User: The target is the transcriptional regulator AbiEi antitoxin N-terminal domain-containing protein from Pseudomonadota.

Target sequence: MQQTAWGAWDWWLLYASNERAMFEVLQDVPAKESIYEADVLMQGLGNLRPARVTTLLKACASVKVKRLFLALAERHQHQWLAHLDLAEVDLGKGKRMLAPGGKLHPKYLITLPADLDDHTR

Starting minibinder: DALEIFRDGSYLQLSVEEFQKLFKKVSKEVLRQAEEATSEEERRRYRKLALMLSGYEQKYVKAKEAEEAQ

In silico complex, binder last:
């Protein structure tokens, strides 16, 4: 089996921005971007680089964006999630109410729409 | 257009060589469009398209691994 047969070298150029691109999508949620679409996009991001994600989480000032990123990533159980170093990441305190009437994520304490699974599947 | 084969799932039937050629071509065009973007709306569109392509590649790789693992 040869995973290098996938032509990954041209793909490196696109991958250079996927971590940042996802953070930028989440900055516009919910006002300019749909949380449902953001969840679908996160579902497909199984190849993010943990060191890049950690750097972006440390640099991000928005508690909303950091919590959304982690909550959506955990929904999809991406393998890179286990390799993040969250020790110096400020996730803020208290609950954040993104989705009125939504379901609170128990770990990251931000509300997500209760019907999220209905739209992603 | 080239994106329809991704949206309708037909790309999953491509051989590895066919997929690599198609994906390289589409990825290159998306990158070119991103370099030319001048409005925030265009940049949002590019971001989402790049993320979608990452998702399609992951699905293709998983599908081919499942075929080999049976």

Expert: All structures and binding effects here are computed predictions, not laboratory measurements.

User: What does S54N/E57A do? In the binder's second helix, Ser54 hydrogen-bonds to target Asn18, while Glu57 has no lasting contact.

Expert: Predicted binding stays about level, so the starting design remains the parent. Asn54 keeps the hydrogen bond and Ala57 only grazes target Trp11, which apparently adds little.

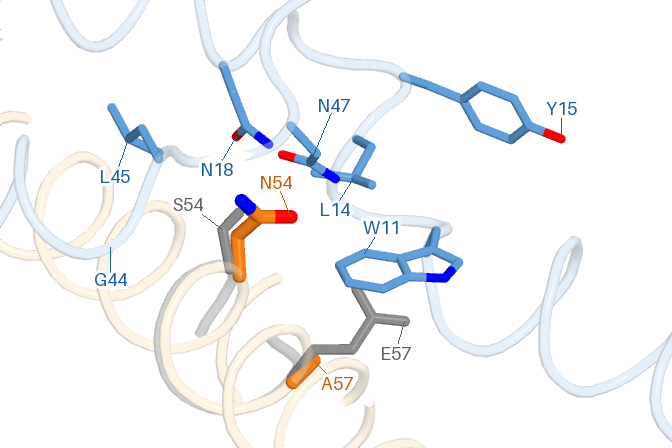
S54N/E57A near target Asn18 and Trp11, with old side chains gray, new ones orange and target residues blue. Only one of the repeated predictions is pictured each time, with dashes for its possible hydrogen bonds; the discussion ignores those that don't recur across predictions.

User: And R32A? Arg32, in the binder's first helix, doesn't engage the target.

Expert: No real change in binding is predicted. Ala32 makes no contact either, and the parent stays.

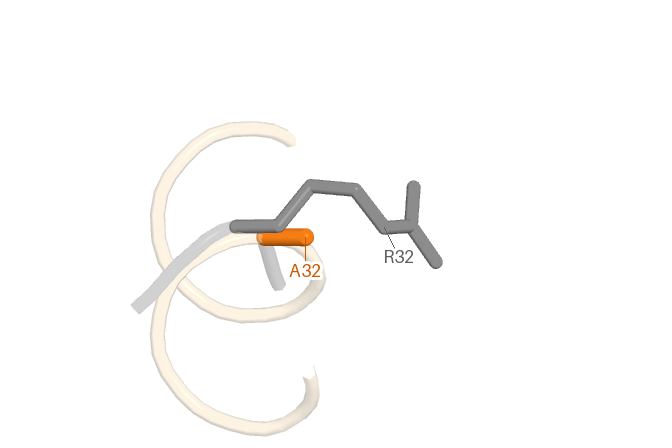
R32A, with the old binder overlaid on the new pose and no target residue near enough to draw.

User: What about K24H/M52F? Binder Lys24 is clear of the target, and Met52 brushes target Leu41.

Expert: Binding is predicted to be much the same, so neither is kept. Both new residues remain peripheral. The binder repositions, gaining contacts with target Tyr15, Ala16 and Ser17 but losing one with Trp6, perhaps an even trade.

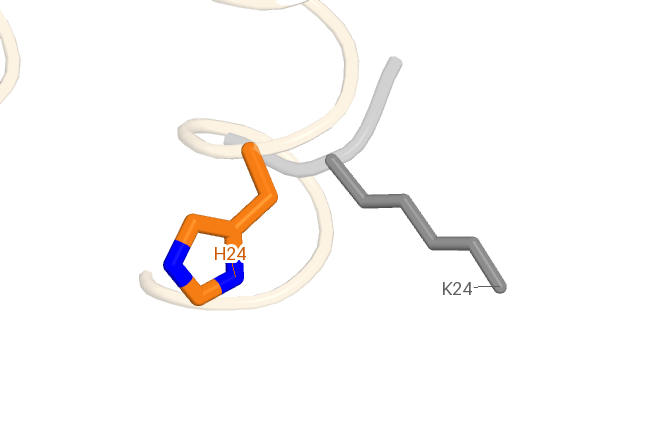
K24H, with the old binder overlaid on the new pose and no target residue within drawing range.

User: How about G55K? Binder Gly55, in the second helix, just reaches target Gly44.

Expert: This is predicted to weaken binding, and the binder can no longer be placed reliably. Glycine probably permits a close approach that a long lysine obstructs.

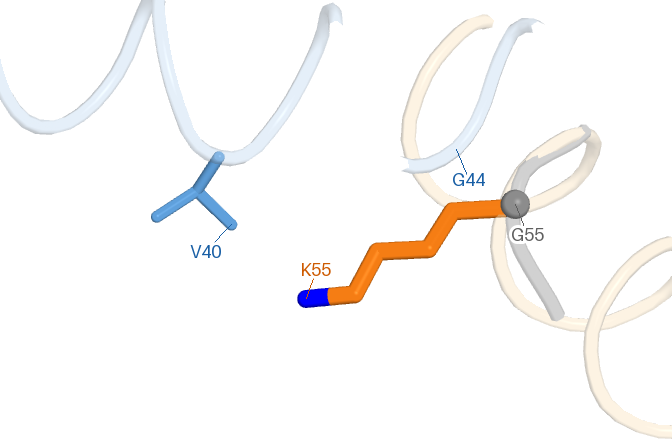
G55K beside target Val40 and Gly44.

User: And F23Y/R44G? Binder Phe23 has no regular target partner, while Arg44 forms a salt bridge with target Glu33, close to the like-charged Lys32.

Expert: The pair is predicted to weaken binding, leaving the docking uncertain. Glycine gives up the salt bridge and may loosen the helix, though Tyr23 could also contribute.

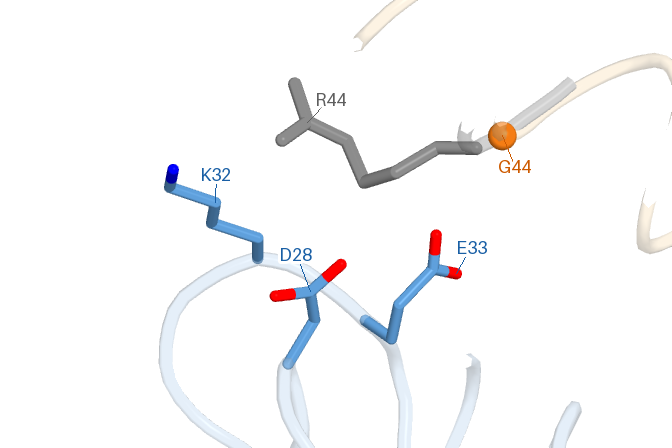
R44G with target Asp28, Lys32 and Glu33.

User: What happens with Q20N/L51R? Binder Gln20 rests on target Trp6 and hydrogen-bonds to its backbone. Leu51 nestles among target Asn18, Ala21, Met22, Leu41 and Leu45.

Expert: These mutations are predicted to weaken binding, and no dependable complex emerges. Arginine likely suits that mostly nonpolar pocket poorly, and the shorter Asn20 may not reach Trp6.

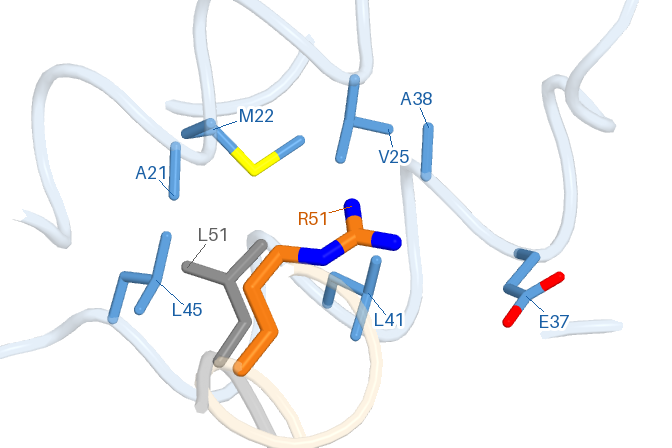
L51R overlaid on the earlier pose, among target Ala21, Met22, Leu41 and Leu45.

User: What about F23L, at that noncontacting phenylalanine in the first helix?

Expert: It leaves predicted binding essentially unchanged and isn't kept. Leu23 also stays off the target, although the binder settles differently and its Ala50 meets target Leu14.

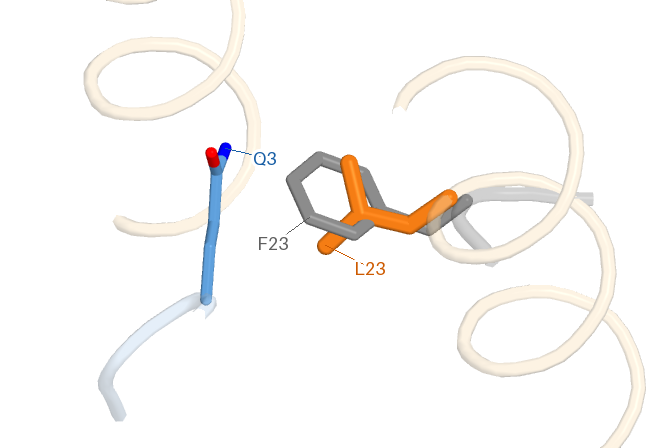
F23L near target Gln3, with the old binder overlaid on the new pose.

User: And K48L/E57S? Binder Lys48 lies against target Leu41 and forms salt bridges with Glu33 and Glu37. Glu57 has no partner.

Expert: The design is predicted to weaken binding, and its placement is doubtful. Leucine cannot pair with the two glutamates, which is the likelier cause, but the mutations aren't separated.

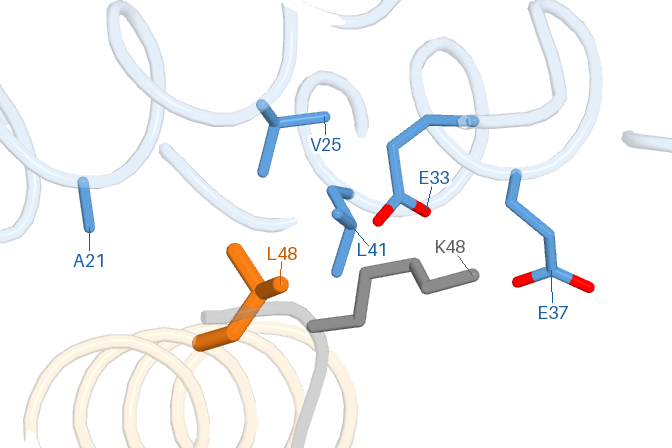
K48L with target Glu33, Glu37 and Leu41.

User: How does L31Y/L51K fare? Binder Leu31 skims target Leu14, and Leu51 fills the pocket by Met22.

Expert: It is predicted to weaken binding, with no trustworthy bound arrangement. Burying lysine's charge is probably costly, and the larger Tyr31 may add to that.

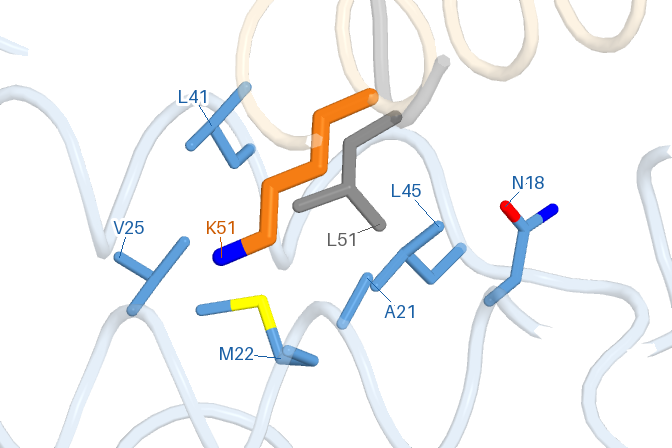
L51K overlaid on the earlier pose, near target Met22, Leu41 and Leu45.

User: And R47A/L51E? Besides the pocket leucine, this replaces binder Arg47, which lies along target Ala21 and Val25 and forms a salt bridge with Glu24.

Expert: Together they are predicted to weaken binding, and the docking is again unreliable. The pocket seems to disfavor either charge, although every Leu51 substitution so far comes with a second mutation. The parent is still the starting design.

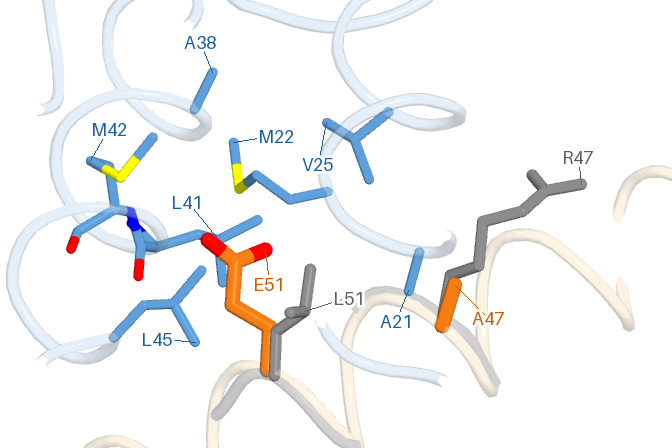
R47A/L51E overlaid on the earlier pose, with target Ala21, Met22, Leu41 and Leu45.

User: What about Y46V? Tyr46, in the binder's second helix, holds no persistent target contact.

Expert: Y46V is predicted to strengthen binding, and this design becomes the parent. Val46 makes no contact itself, but binder Ser27, Val30 and Leu53 now meet target Trp11, Leu14 and Tyr15, respectively. Removing the bulky ring may let both helices sit closer.

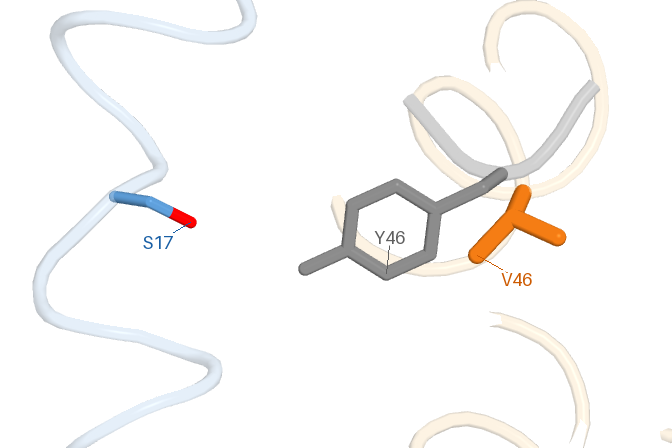
Y46V near target Ser17.

User: And R47N/A50I on that parent? Binder Arg47 contacts target Ala21, Glu24 and Val25, and Ala50 touches Leu14.

Expert: This combination is predicted to strengthen binding, and both mutations carry forward. Asn47 keeps only Ala21, while Ile50 sits against Leu14, plausibly covering more of it. Binder Arg43 takes over the Glu24 salt bridge, and Gln58 gains a hydrogen bond to the backbone of target Gln43 and a contact with Gly44. Packing against target Tyr15 and Gly46 is lost. Neither mutation can take sole credit.

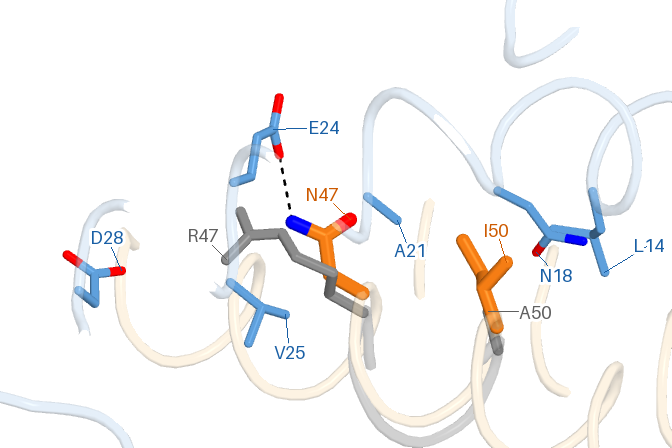
R47N/A50I with target Leu14, Ala21, Glu24 and Val25.

User: What does S54L do? In this parent, binder Ser54 lightly contacts target Asn18, Gly44 and Leu45.

Expert: It is predicted to weaken binding sharply. The binder is displaced, and Leu54 only grazes those residues and Leu13. The site may be too cramped for a bulky nonpolar group, whereas the earlier asparagine could hydrogen-bond to Asn18.

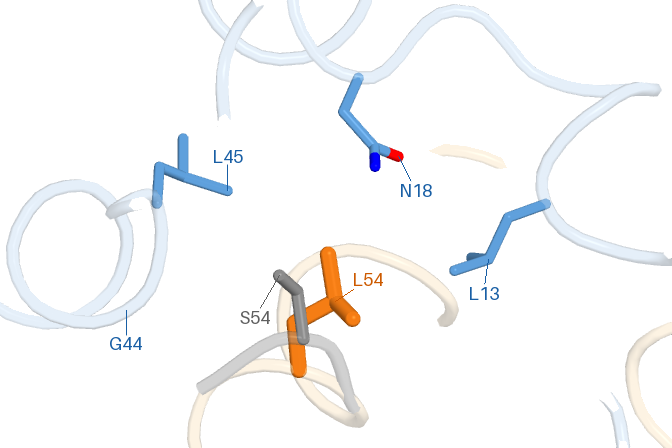
S54L among target Leu13, Asn18, Gly44 and Leu45.

User: How about N47K? Binder Asn47 rests against target Ala21.

Expert: Lysine here is predicted to weaken binding. It forms a salt bridge with target Glu24, but binder Arg43 loses its own, and Gln58 lets go of target Gln43 and Gly44. The new bridge seems merely to replace another while disturbing the fit farther along.

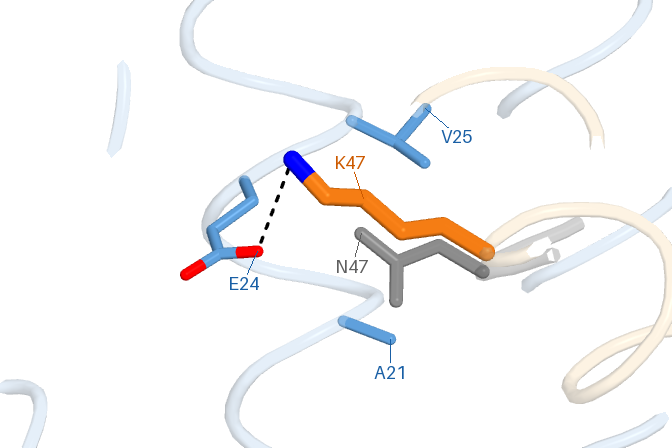
N47K with target Ala21, Glu24 and Val25.

User: And I50L? Binder Ile50 leans on target Leu14.

Expert: The swap is predicted to weaken binding greatly, so isoleucine stays. Leu50 still touches Leu14, so the contacts don't explain the loss. Isoleucine's branch near the backbone may simply fit better.

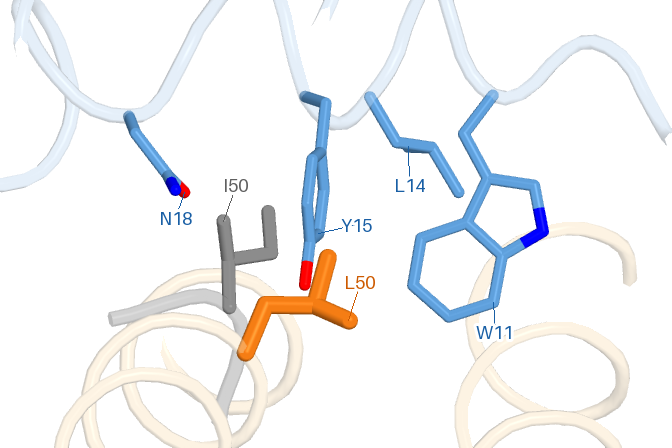
I50L with target Trp11, Leu14, Tyr15 and Asn18.

User: What about R43K/S54A? Binder Arg43 pairs with target Glu24, and Ser54 skirts Asn18, Gly44 and Leu45.

Expert: These are predicted to strengthen binding, giving a new parent. Lys43 drops the salt bridge, Ala54 keeps the same light contacts, and binder Lys48 leaves target Leu41, so the contacts show no obvious gain. A small, helix-favoring alanine may suit the tight site, but its effect isn't isolated.

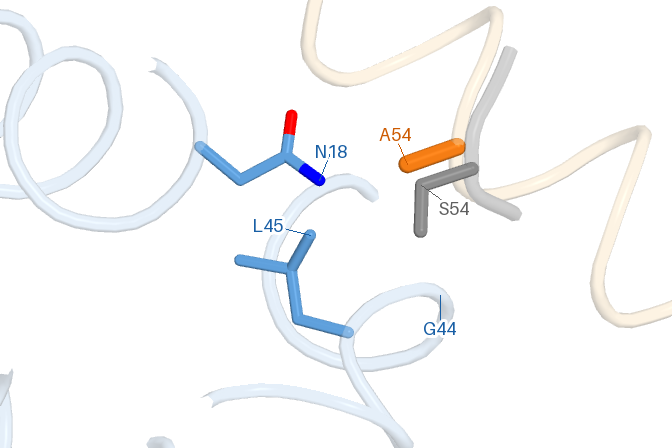
S54A beside target Asn18, Gly44 and Leu45.

User: And K48F? Binder Lys48 still forms salt bridges with target Glu33 and Glu37.

Expert: The mutation is predicted to weaken binding and is dropped. Phe48 touches target Val25, Glu33, Glu37 and Leu41, but broader packing apparently cannot replace the charge pairing. That agrees with the design containing Leu48.

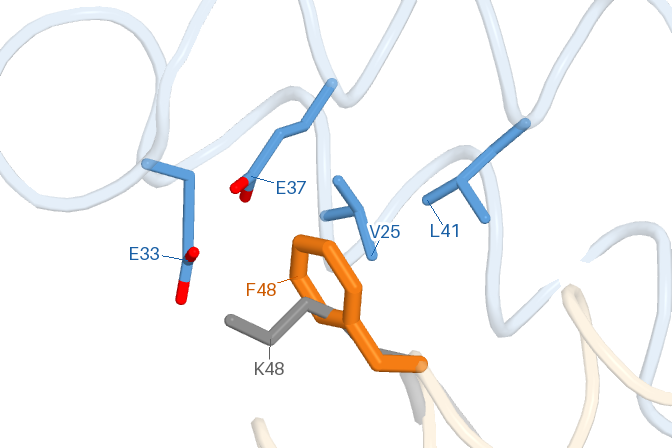
K48F with target Val25, Glu33, Glu37 and Leu41.

User: What about L31I? Binder Leu31 now lies against target Leu13 and Leu14.

Expert: Predicted binding hardly moves, and the parent stands. Ile31 keeps both contacts, suggesting that either shape fits here.

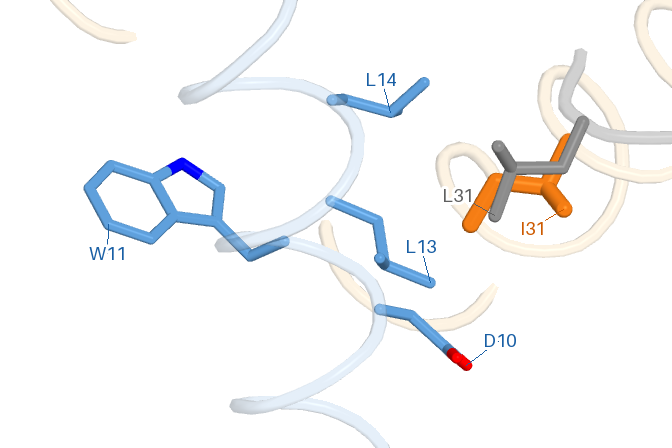
L31I near target Trp11, Leu13 and Leu14.

User: Which design is best overall, and what does this target want?

Expert: The best carries R43K/Y46V/R47N/A50I/S54A. It is predicted to bind far more strongly than the start, with a confidently modelled interface.

Final sequence: DALEIFRDGSYLQLSVEEFQKLFKKVSKEVLRQAEEATSEEEKRRVNKLILMLAGYEQKYVKAKEAEEAQ

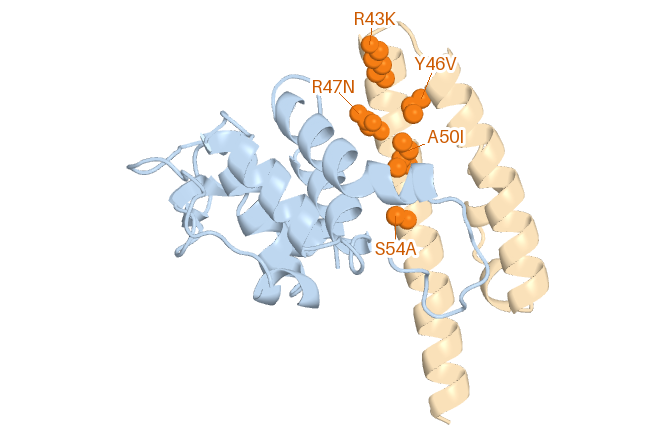
The final complex, with the target pale blue, the binder pale orange and side chains differing from the start as orange spheres.

The predictions favor a nonpolar center on the binder's second helix: Leu51 in the pocket around target Met22, Leu41 and Leu45, and isoleucine specifically at 50, against Leu14. Beside it they favor positive side chains, with Arg44 pairing with target Glu33 and Lys48 with Glu33 and Glu37. The short, polar Asn47 hydrogen-bonds to target Glu24, and Gln58 to the backbone of Gln43 and Gly46.

Around the edge, binder Phe19, Tyr60 and Val61 contact target Trp6, Ser27 meets Trp11, and leucine or isoleucine at 31 covers Leu13 and Leu14. Compact residues are favored at binder positions 46, 54 and 55. The predictions argue against charge at 51, nonpolar replacements at 48, lysine at 47 or 55, and leucine at 50 or 54.